# Designing a nanobody against a DUF7480 domain-containing protein

Target, a DUF7480 domain-containing protein from Enterobacterales: MKRIFPLAFPFLLAGCPSIGDRIPVDYPATANLREGKVCITVQPQGDEKLAGISIYRLDEAQSRTFKFFDPLQDVAPNQCVPDEGYVFTPGQQYHFSAKLVSLNKQQAGEFPSAREFVAEFALQQAATELRLVSLPPSH

Starting nanobody, numbered sequentially: QVQLVESGGGLVQAEGSLRLSCLVSGDALRFFEAGWYRQAPGKQREFVARIGLEGSIDYADSVRGRFTISKDNSKKTLYLQMGSLQPEDTAVYYCRLLGFGAYWGQGTQVTVSS

A model of the two together, with the target as the first chain:
């Protein structure tokens, strides 16, 4: 018995010209209150530094606050990510993201060389205290 | 804040060439993926080209082989070299930083006449 499928495999390999359509995954950031202020923490790896933040109310996604850090900022696991004076209003829900970059991975061409950490949370005013409630992952 | 400023658009004959530029404030181009999109009159905005942090490049099928995306981090500039232009390439072209707060430039008009 002789099998003749010589041409089907070459055409399948030729049909995908790019793997540059990588879909980055978001990593979980942790949102807490620290001395009555919103504190977002992330989990840096290796030489990762903070390159930027994005903050928006979930009901105003078109009106984002975006900050780029130049020079890159040091970041530690127990350190609050800088919010650059962003005003969080009780009664609102927020999306906070932080982008960490590795210059070593970037220079080596390793994927991923940047990771995005995301926290979504609600800020609530109870009688005498502020509360932060983490929201379920949105993706 | 990150600012994006497109330039290099204009009127060009069919089969002609143009180079679009996008000046990016600060070092944002070094740390974010970047790309070009276009919007023809009465149509939805569509993907044209993307360049990743690790140097991966991706094109829409309609422009592959005719357009070349590149960047120069030292000049803080994203480029789109457009060759073999056709009337259907007529659109407003936008540059964009990807992956961190979708931010768009104001666009530059490209018009291709027959």
């Amino acid at each position: 018995m002789k099998r003749i499928f010589p041409l089907a495999f070459p055409f399948l390999l030729a049909g995908c010209p790019s793997i540059g359509d990588r879909i980055p995954v978001d990593y979980p950031a942790t949102a807490n209150l620290r001395e009555g202020k919103v504190c977002i923490t992330v989990q840096p790896q290796g030489d990762e530094k903070l390159a930027g933040i994005s903050i928006y109310r979930l009901d105003e996604a078109q009106s984002r606050t975006f900050k780029f850090f130049d020079p890159l900022q040091d970041v530690a696991p127990n350190q609050c990510v800088p919010d650059e004076g962003y005003v969080f209003t009780p009664g609102q829900q927020y999306h906070f993201s932080a982008k960490l970059v590795s210059l070593n991975k970037q220079q080596a061409g390793e994927f991923p060389s940047a990771r995005e950490f995301v926290a979504e949370f609600a800020l609530q005013q109870a009688a005498t205290e502020l509360r932060l409630v983490s929201l379920p992952p949105s993706h | 804040q990150v600012q994006l400023v497109e330039s290099g658009g204009g009127l060009v004959q069919a089969e002609g060439s143009l180079r679009l530029s996008c000046l990016v404030s600060g070092d944002a181009l070094r740390f974010f993926e970047a790309g070009w999109y276009r919007q023809a009159p009465g149509k939805q905005r569509e993907f044209v080209a993307r360049i990743g942090l690790e140097g991966s490049i991706d094109y829409a099928d309609s422009v592959r082989g005719r357009f070349t995306i590149s960047k120069d981090n030292s000049k803080k500039t994203l480029y789109l070299q457009m060759g073999s232009l056709q009337p259907e390439d007529t659109a407003v072209y936008y540059c964009r930083l990807l992956g961190f707060g979708a931010y768009w430039g104001q666009g530059t008009q490209v018009t291709v006449s027959s």

All structures and binding effects here are computed predictions, not experimental measurements.

## I57Q and F100A

Q: The starting binder has no reliable pose, so its contacts are unknown. What do I57Q in CDR2 and F100A in CDR3 do?

A: The variant scores below the start, which remains the current lead. Losing two hydrophobic side chains may hurt, but no dependable structure shows how.

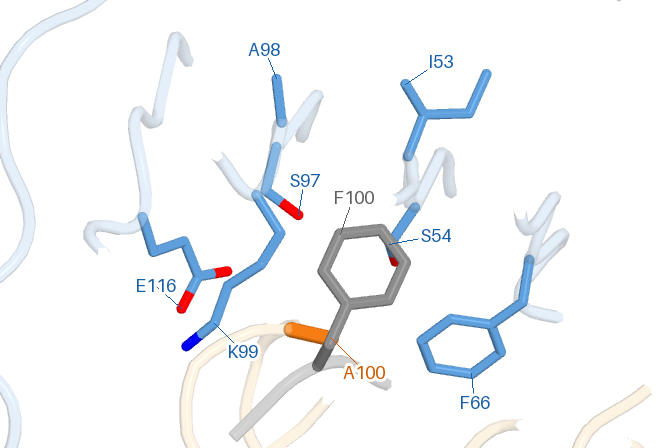
F100A near target F66, K99 and E116, with the old side chain gray, the new one orange and target residues blue. The close-ups each come from a single predicted structure, whose polar contacts are dashed; only those that persist from model to model count as bonds in the text.

## R50S, L53K, L98F and G99S

Q: What about R50S and L53K in CDR2, with L98F and G99S in CDR3?

A: These are predicted to destabilize the complex and are dropped. The pose stays uncertain, leaving the loss unexplained.

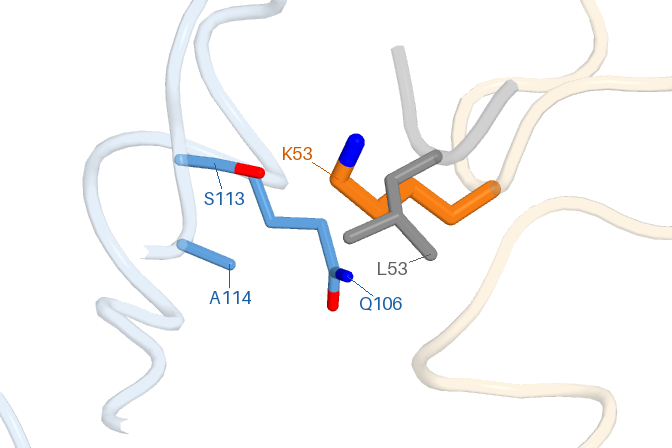
L53K near target Q106, S113 and A114.

## A28L

Q: Does enlarging a CDR1 side chain through A28L matter?

A: The score is essentially unchanged and the pose still unresolved, so the start is retained.

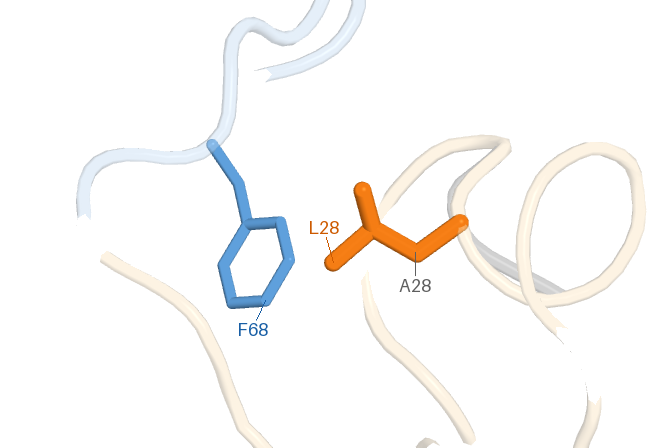
A28L near target F68, with the old binder overlaid on the new pose.

## G52Y

Q: What happens when G52Y puts an aromatic ring in CDR2, where there was no side chain?

A: It scores above the start and becomes the current lead. A credible pose emerges, with binder Y52 lying against target R22 and F111 and hydrogen-bonding to the R22 backbone. Tyrosine probably suits these loops because its ring can pack against both arginine and phenylalanine while its hydroxyl finds a polar partner.

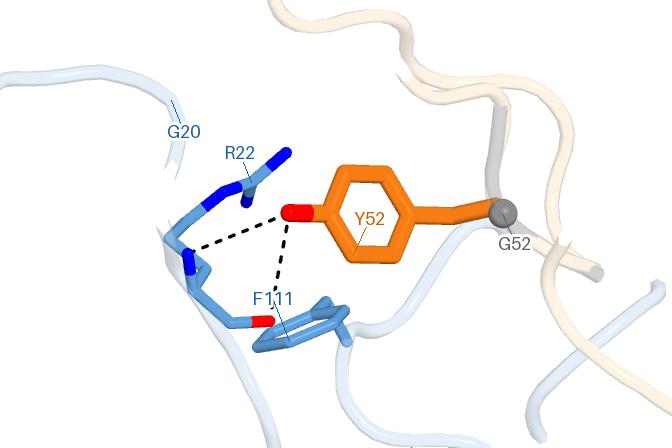
G52Y near target G20, R22 and F111, with the old binder overlaid on the new pose.

## F31L and E33G

Q: In CDR1, binder F31 touches target A51 and L72, while binder E33 forms a salt bridge with target K99. How do F31L and E33G fare?

A: They are predicted to destabilize the complex and are discarded. The pose becomes uncertain again, perhaps through loss of the ring, the charge or both.

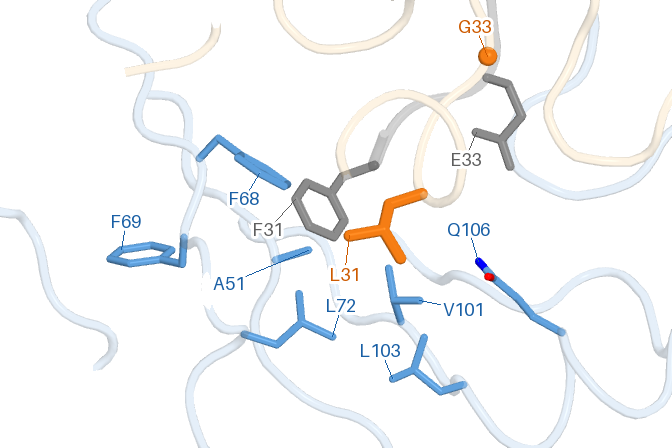
F31L and E33G near target A51, F68, L72 and V101.

## A28I, F31Y, S56I and G99A

Q: Binder A28 contacts target F68, F31 contacts A51 and L72, S56 hydrogen-bonds to R22, and G99 grazes E116. What follows from A28I, F31Y, S56I and G99A?

A: The variant scores above the current lead and replaces it. In a shifted pose, binder I28 and A99 meet target F68, and I56 meets F111. Binder Y31 rests on target L72 and V101, with a backbone hydrogen bond to K99. New hydrogen bonds reach target Q106 and S113, while salt bridges to D70 and K99 disappear. Better coverage of hydrophobic surface may outweigh those losses, though no single mutation can be credited.

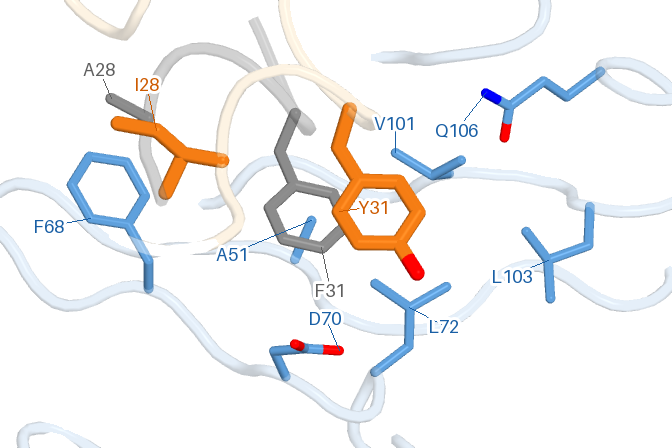
F31Y and A28I near target F68, L72 and V101.

## Y31D, F32E, I56G and Y59R

Q: Binder Y31 sits on target L72 and V101, F32 on F68 and K99, and I56 on F111, while Y59 brushes I19. What do Y31D, F32E, I56G and Y59R bring?

A: The score falls far below the current lead, which stays. No reliable pose survives. Carboxylates are probably poor substitutes for rings on this largely nonpolar patch, and glycine offers no side chain to pack.

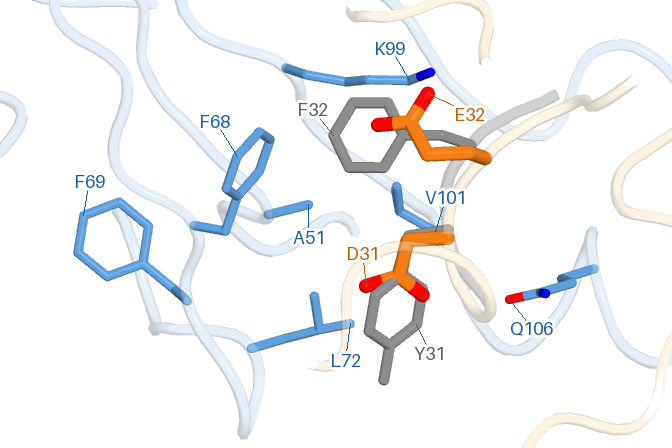
Y31D and F32E near target F68, L72 and K99, with the variant overlaid on the earlier pose.

## Y31F, I56T, I57P and G101P

Q: Binder Y31 and I56 hold those same contacts, I57 has no steady partner, and G101 skims target R64. How do Y31F, I56T, I57P and G101P compare?

A: They score below the current lead and are dropped. Binder F31 adds contacts with target F68 and L103, T56 hydrogen-bonds to R22, and neither proline gains anything. The pose shifts, restoring the salt bridge to target K99 but breaking a hydrogen bond to Q106. Lost packing on target F111 or backbone strain from proline could be responsible.

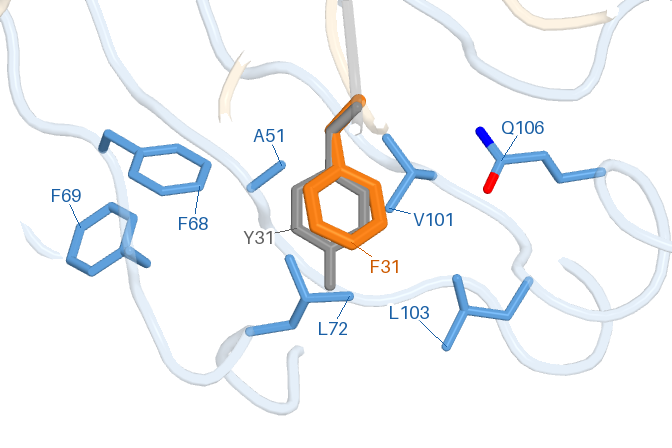
Y31F near target F68, L72, V101 and L103.

## Y31V and Y59W

Q: Binder Y31 covers target L72 and V101, and Y59 only just reaches I19. What if Y31V shrinks one and Y59W enlarges the other?

A: The pair is predicted to destabilize the complex and is not kept. The binder docks differently, with V31 merely grazing target F68 and W59 lacking a steady partner. Valine may be too short to span the patch.

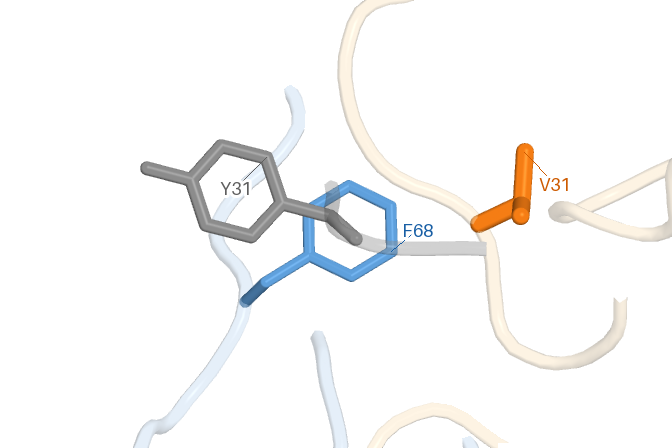
Y31V near target F68, with the old binder overlaid on the new pose.

## L53I and A102G

Q: Binder L53 makes a backbone hydrogen bond to target Q106, and A102 in CDR3 has no lasting contact. Do L53I and A102G matter?

A: Together they score above the current lead and are carried forward. Binder I53 keeps the bond and adds packing against target V101 and Q106, while G102 has no steady partner. As the pose shifts, binder F32 reaches target A51 and I56 reaches R22, though F100 leaves F68. Isoleucine's branching may fit better, or glycine may relax the loop.

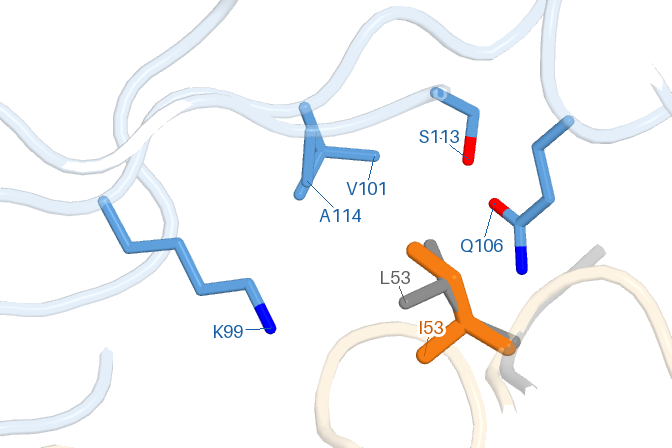
L53I near target V101, Q106 and S113.

## Y31M, F32M, D58M and F100L

Q: Binder Y31 now also touches target L103, F32 meets A51, F68 and K99, and D58 brushes I19. Binder F100 lies across target strands, including F66, K99 and E116. What do Y31M, F32M, D58M and F100L do?

A: They are predicted to destabilize the complex greatly and are discarded. Binder L100 keeps broad contact, but M31 loses its packing and its backbone bond to target K99. Binder M32 loses target A51, and M58 only skims R22. Flexible methionines may not reproduce the flat surfaces of the CDR1 rings.

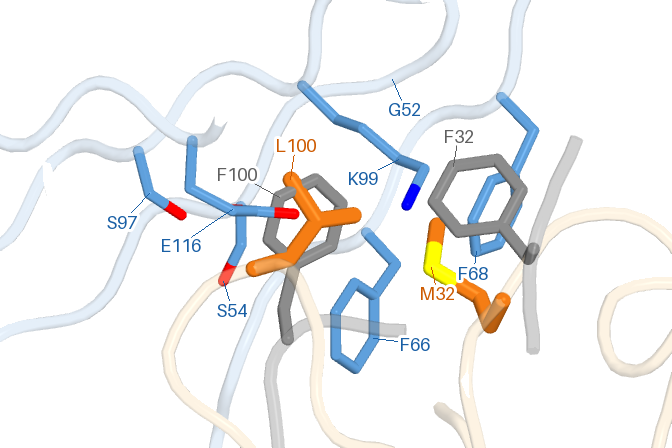
F100L and F32M near target F66, F68, K99 and E116.

## G26L, Y31W, I53V and F100G

Q: Binder G26 has no steady partner, Y31 and I53 flank target V101, and F100 spans the strands. Where do G26L, Y31W, I53V and F100G land?

A: About level with the current lead, which is retained. In a shifted pose, binder G100 and V53 make only light contact. However, binder L26 reaches target F68, A99 reaches F66, and W31 extends to S102 and Q106. Gains and losses may cancel, so F100 appears dispensable in this combination.

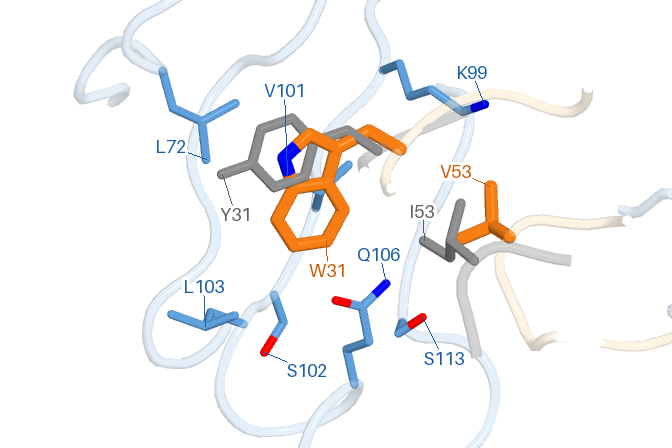
Y31W and I53V near target L72, V101, L103 and Q106.

## Y52R and I57F

Q: Binder Y52 lies against target R22 and F111, while I57 lacks a partner. What comes of Y52R and I57F?

A: The variant scores far below the current lead and is dropped. Binder R52 only grazes target R22 and P24, and F57 finds no steady contact. The pose shifts, breaking backbone bonds to target K99 and R64. Lost ring packing and repulsion between the arginines are plausible causes.

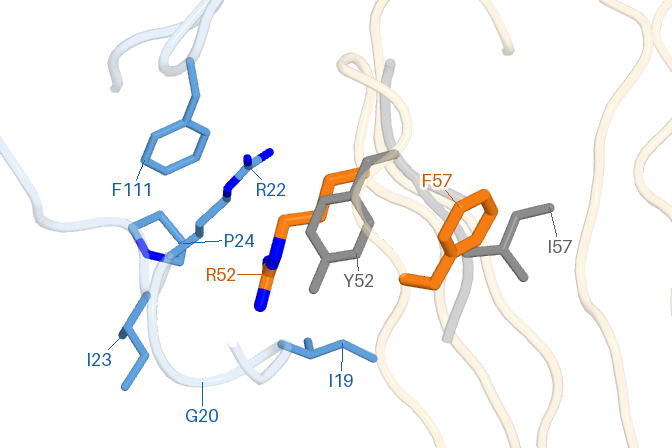
Y52R and I57F near target R22, P24 and F111.

## E33D and A34M

Q: Binder E33 now just brushes target P24 and K99, and neighboring A34 has no steady contact. What is the effect of E33D and A34M?

A: They are predicted to stabilize the complex greatly, giving a new lead. Binder D33 forms a salt bridge with target R22. Binder R30 regains its bridge to target D70, Y31 also contacts D70, and F100 adds a backbone bond to E116. The shorter acid may place its charge better. Binder M34 has no steady target contact but could help by supporting the loop.

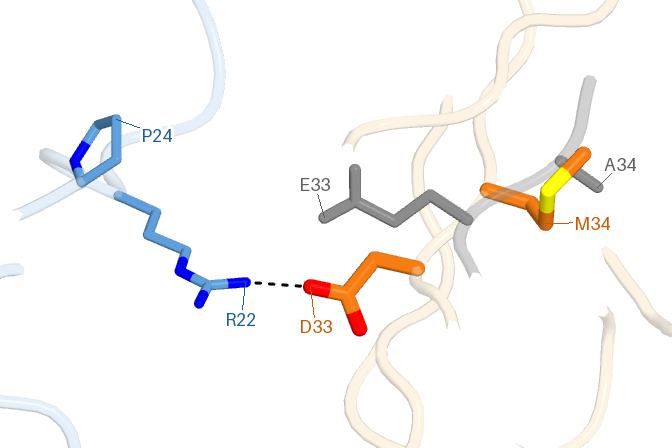
E33D and A34M near target R22 and P24.

## Y52Q and G102D

Q: Binder Y52 still meets target R22 and F111, and G102 now makes a backbone hydrogen bond to R64. How do Y52Q and G102D fare?

A: They score far below the current lead and are discarded. Binder Q52 hydrogen-bonds to target R22 but loses the packing, and D102 only skims R64. CDR1 also loses its contacts with target D70 and its backbone bond to K99. A polar bond probably cannot replace the ring, and position 102 may need glycine's flexibility.

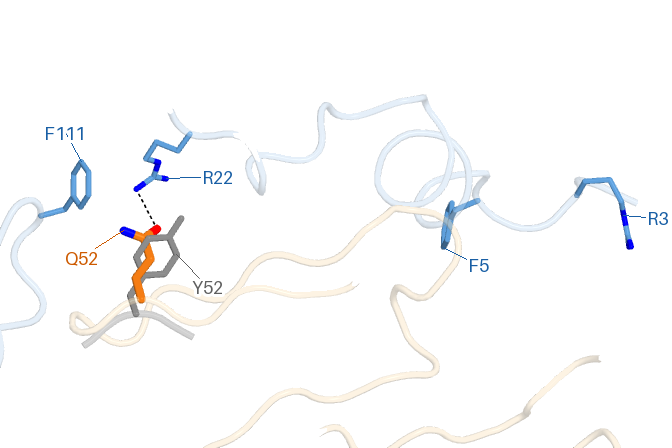
Y52Q near target R22 and F111.

## What this target wants

The best design scores far above the start and has a confidently predicted interface. It carries A28I, F31Y, E33D, A34M, G52Y, L53I, S56I, G99A and A102G.

Final sequence: QVQLVESGGGLVQAEGSLRLSCLVSGDILRYFDMGWYRQAPGKQREFVARIYIEGIIDYADSVRGRFTISKDNSKKTLYLQMGSLQPEDTAVYYCRLLAFGGYWGQGTQVTVSS

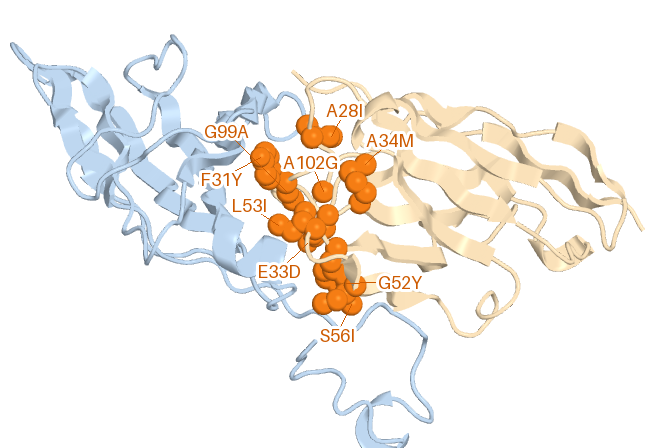
The final complex, with the target pale blue, the binder pale orange and the changed side chains as orange spheres.

The predictions favor tyrosine at binder position 52, against target R22 and F111. This is the only gain traced to a single mutation. They also favor aromatic residues at binder 31 and 32, covering target L72, V101 and F68, with isoleucines at 28, 53 and 56 meeting target F68, V101 and F111, respectively. Binder F100 covers the strands broadly, although its loss is tolerated in one combination.

Around this packing, the favored polar contacts pair binder D33 with target R22, R30 with D70, E54 with S113, and the G102 backbone with R64.

The predictions argue against arginine or glutamine at binder 52, aliphatic or acidic residues at 31 and 32, and aspartate at 102. Each appears only alongside other mutations, so these warnings are inferences.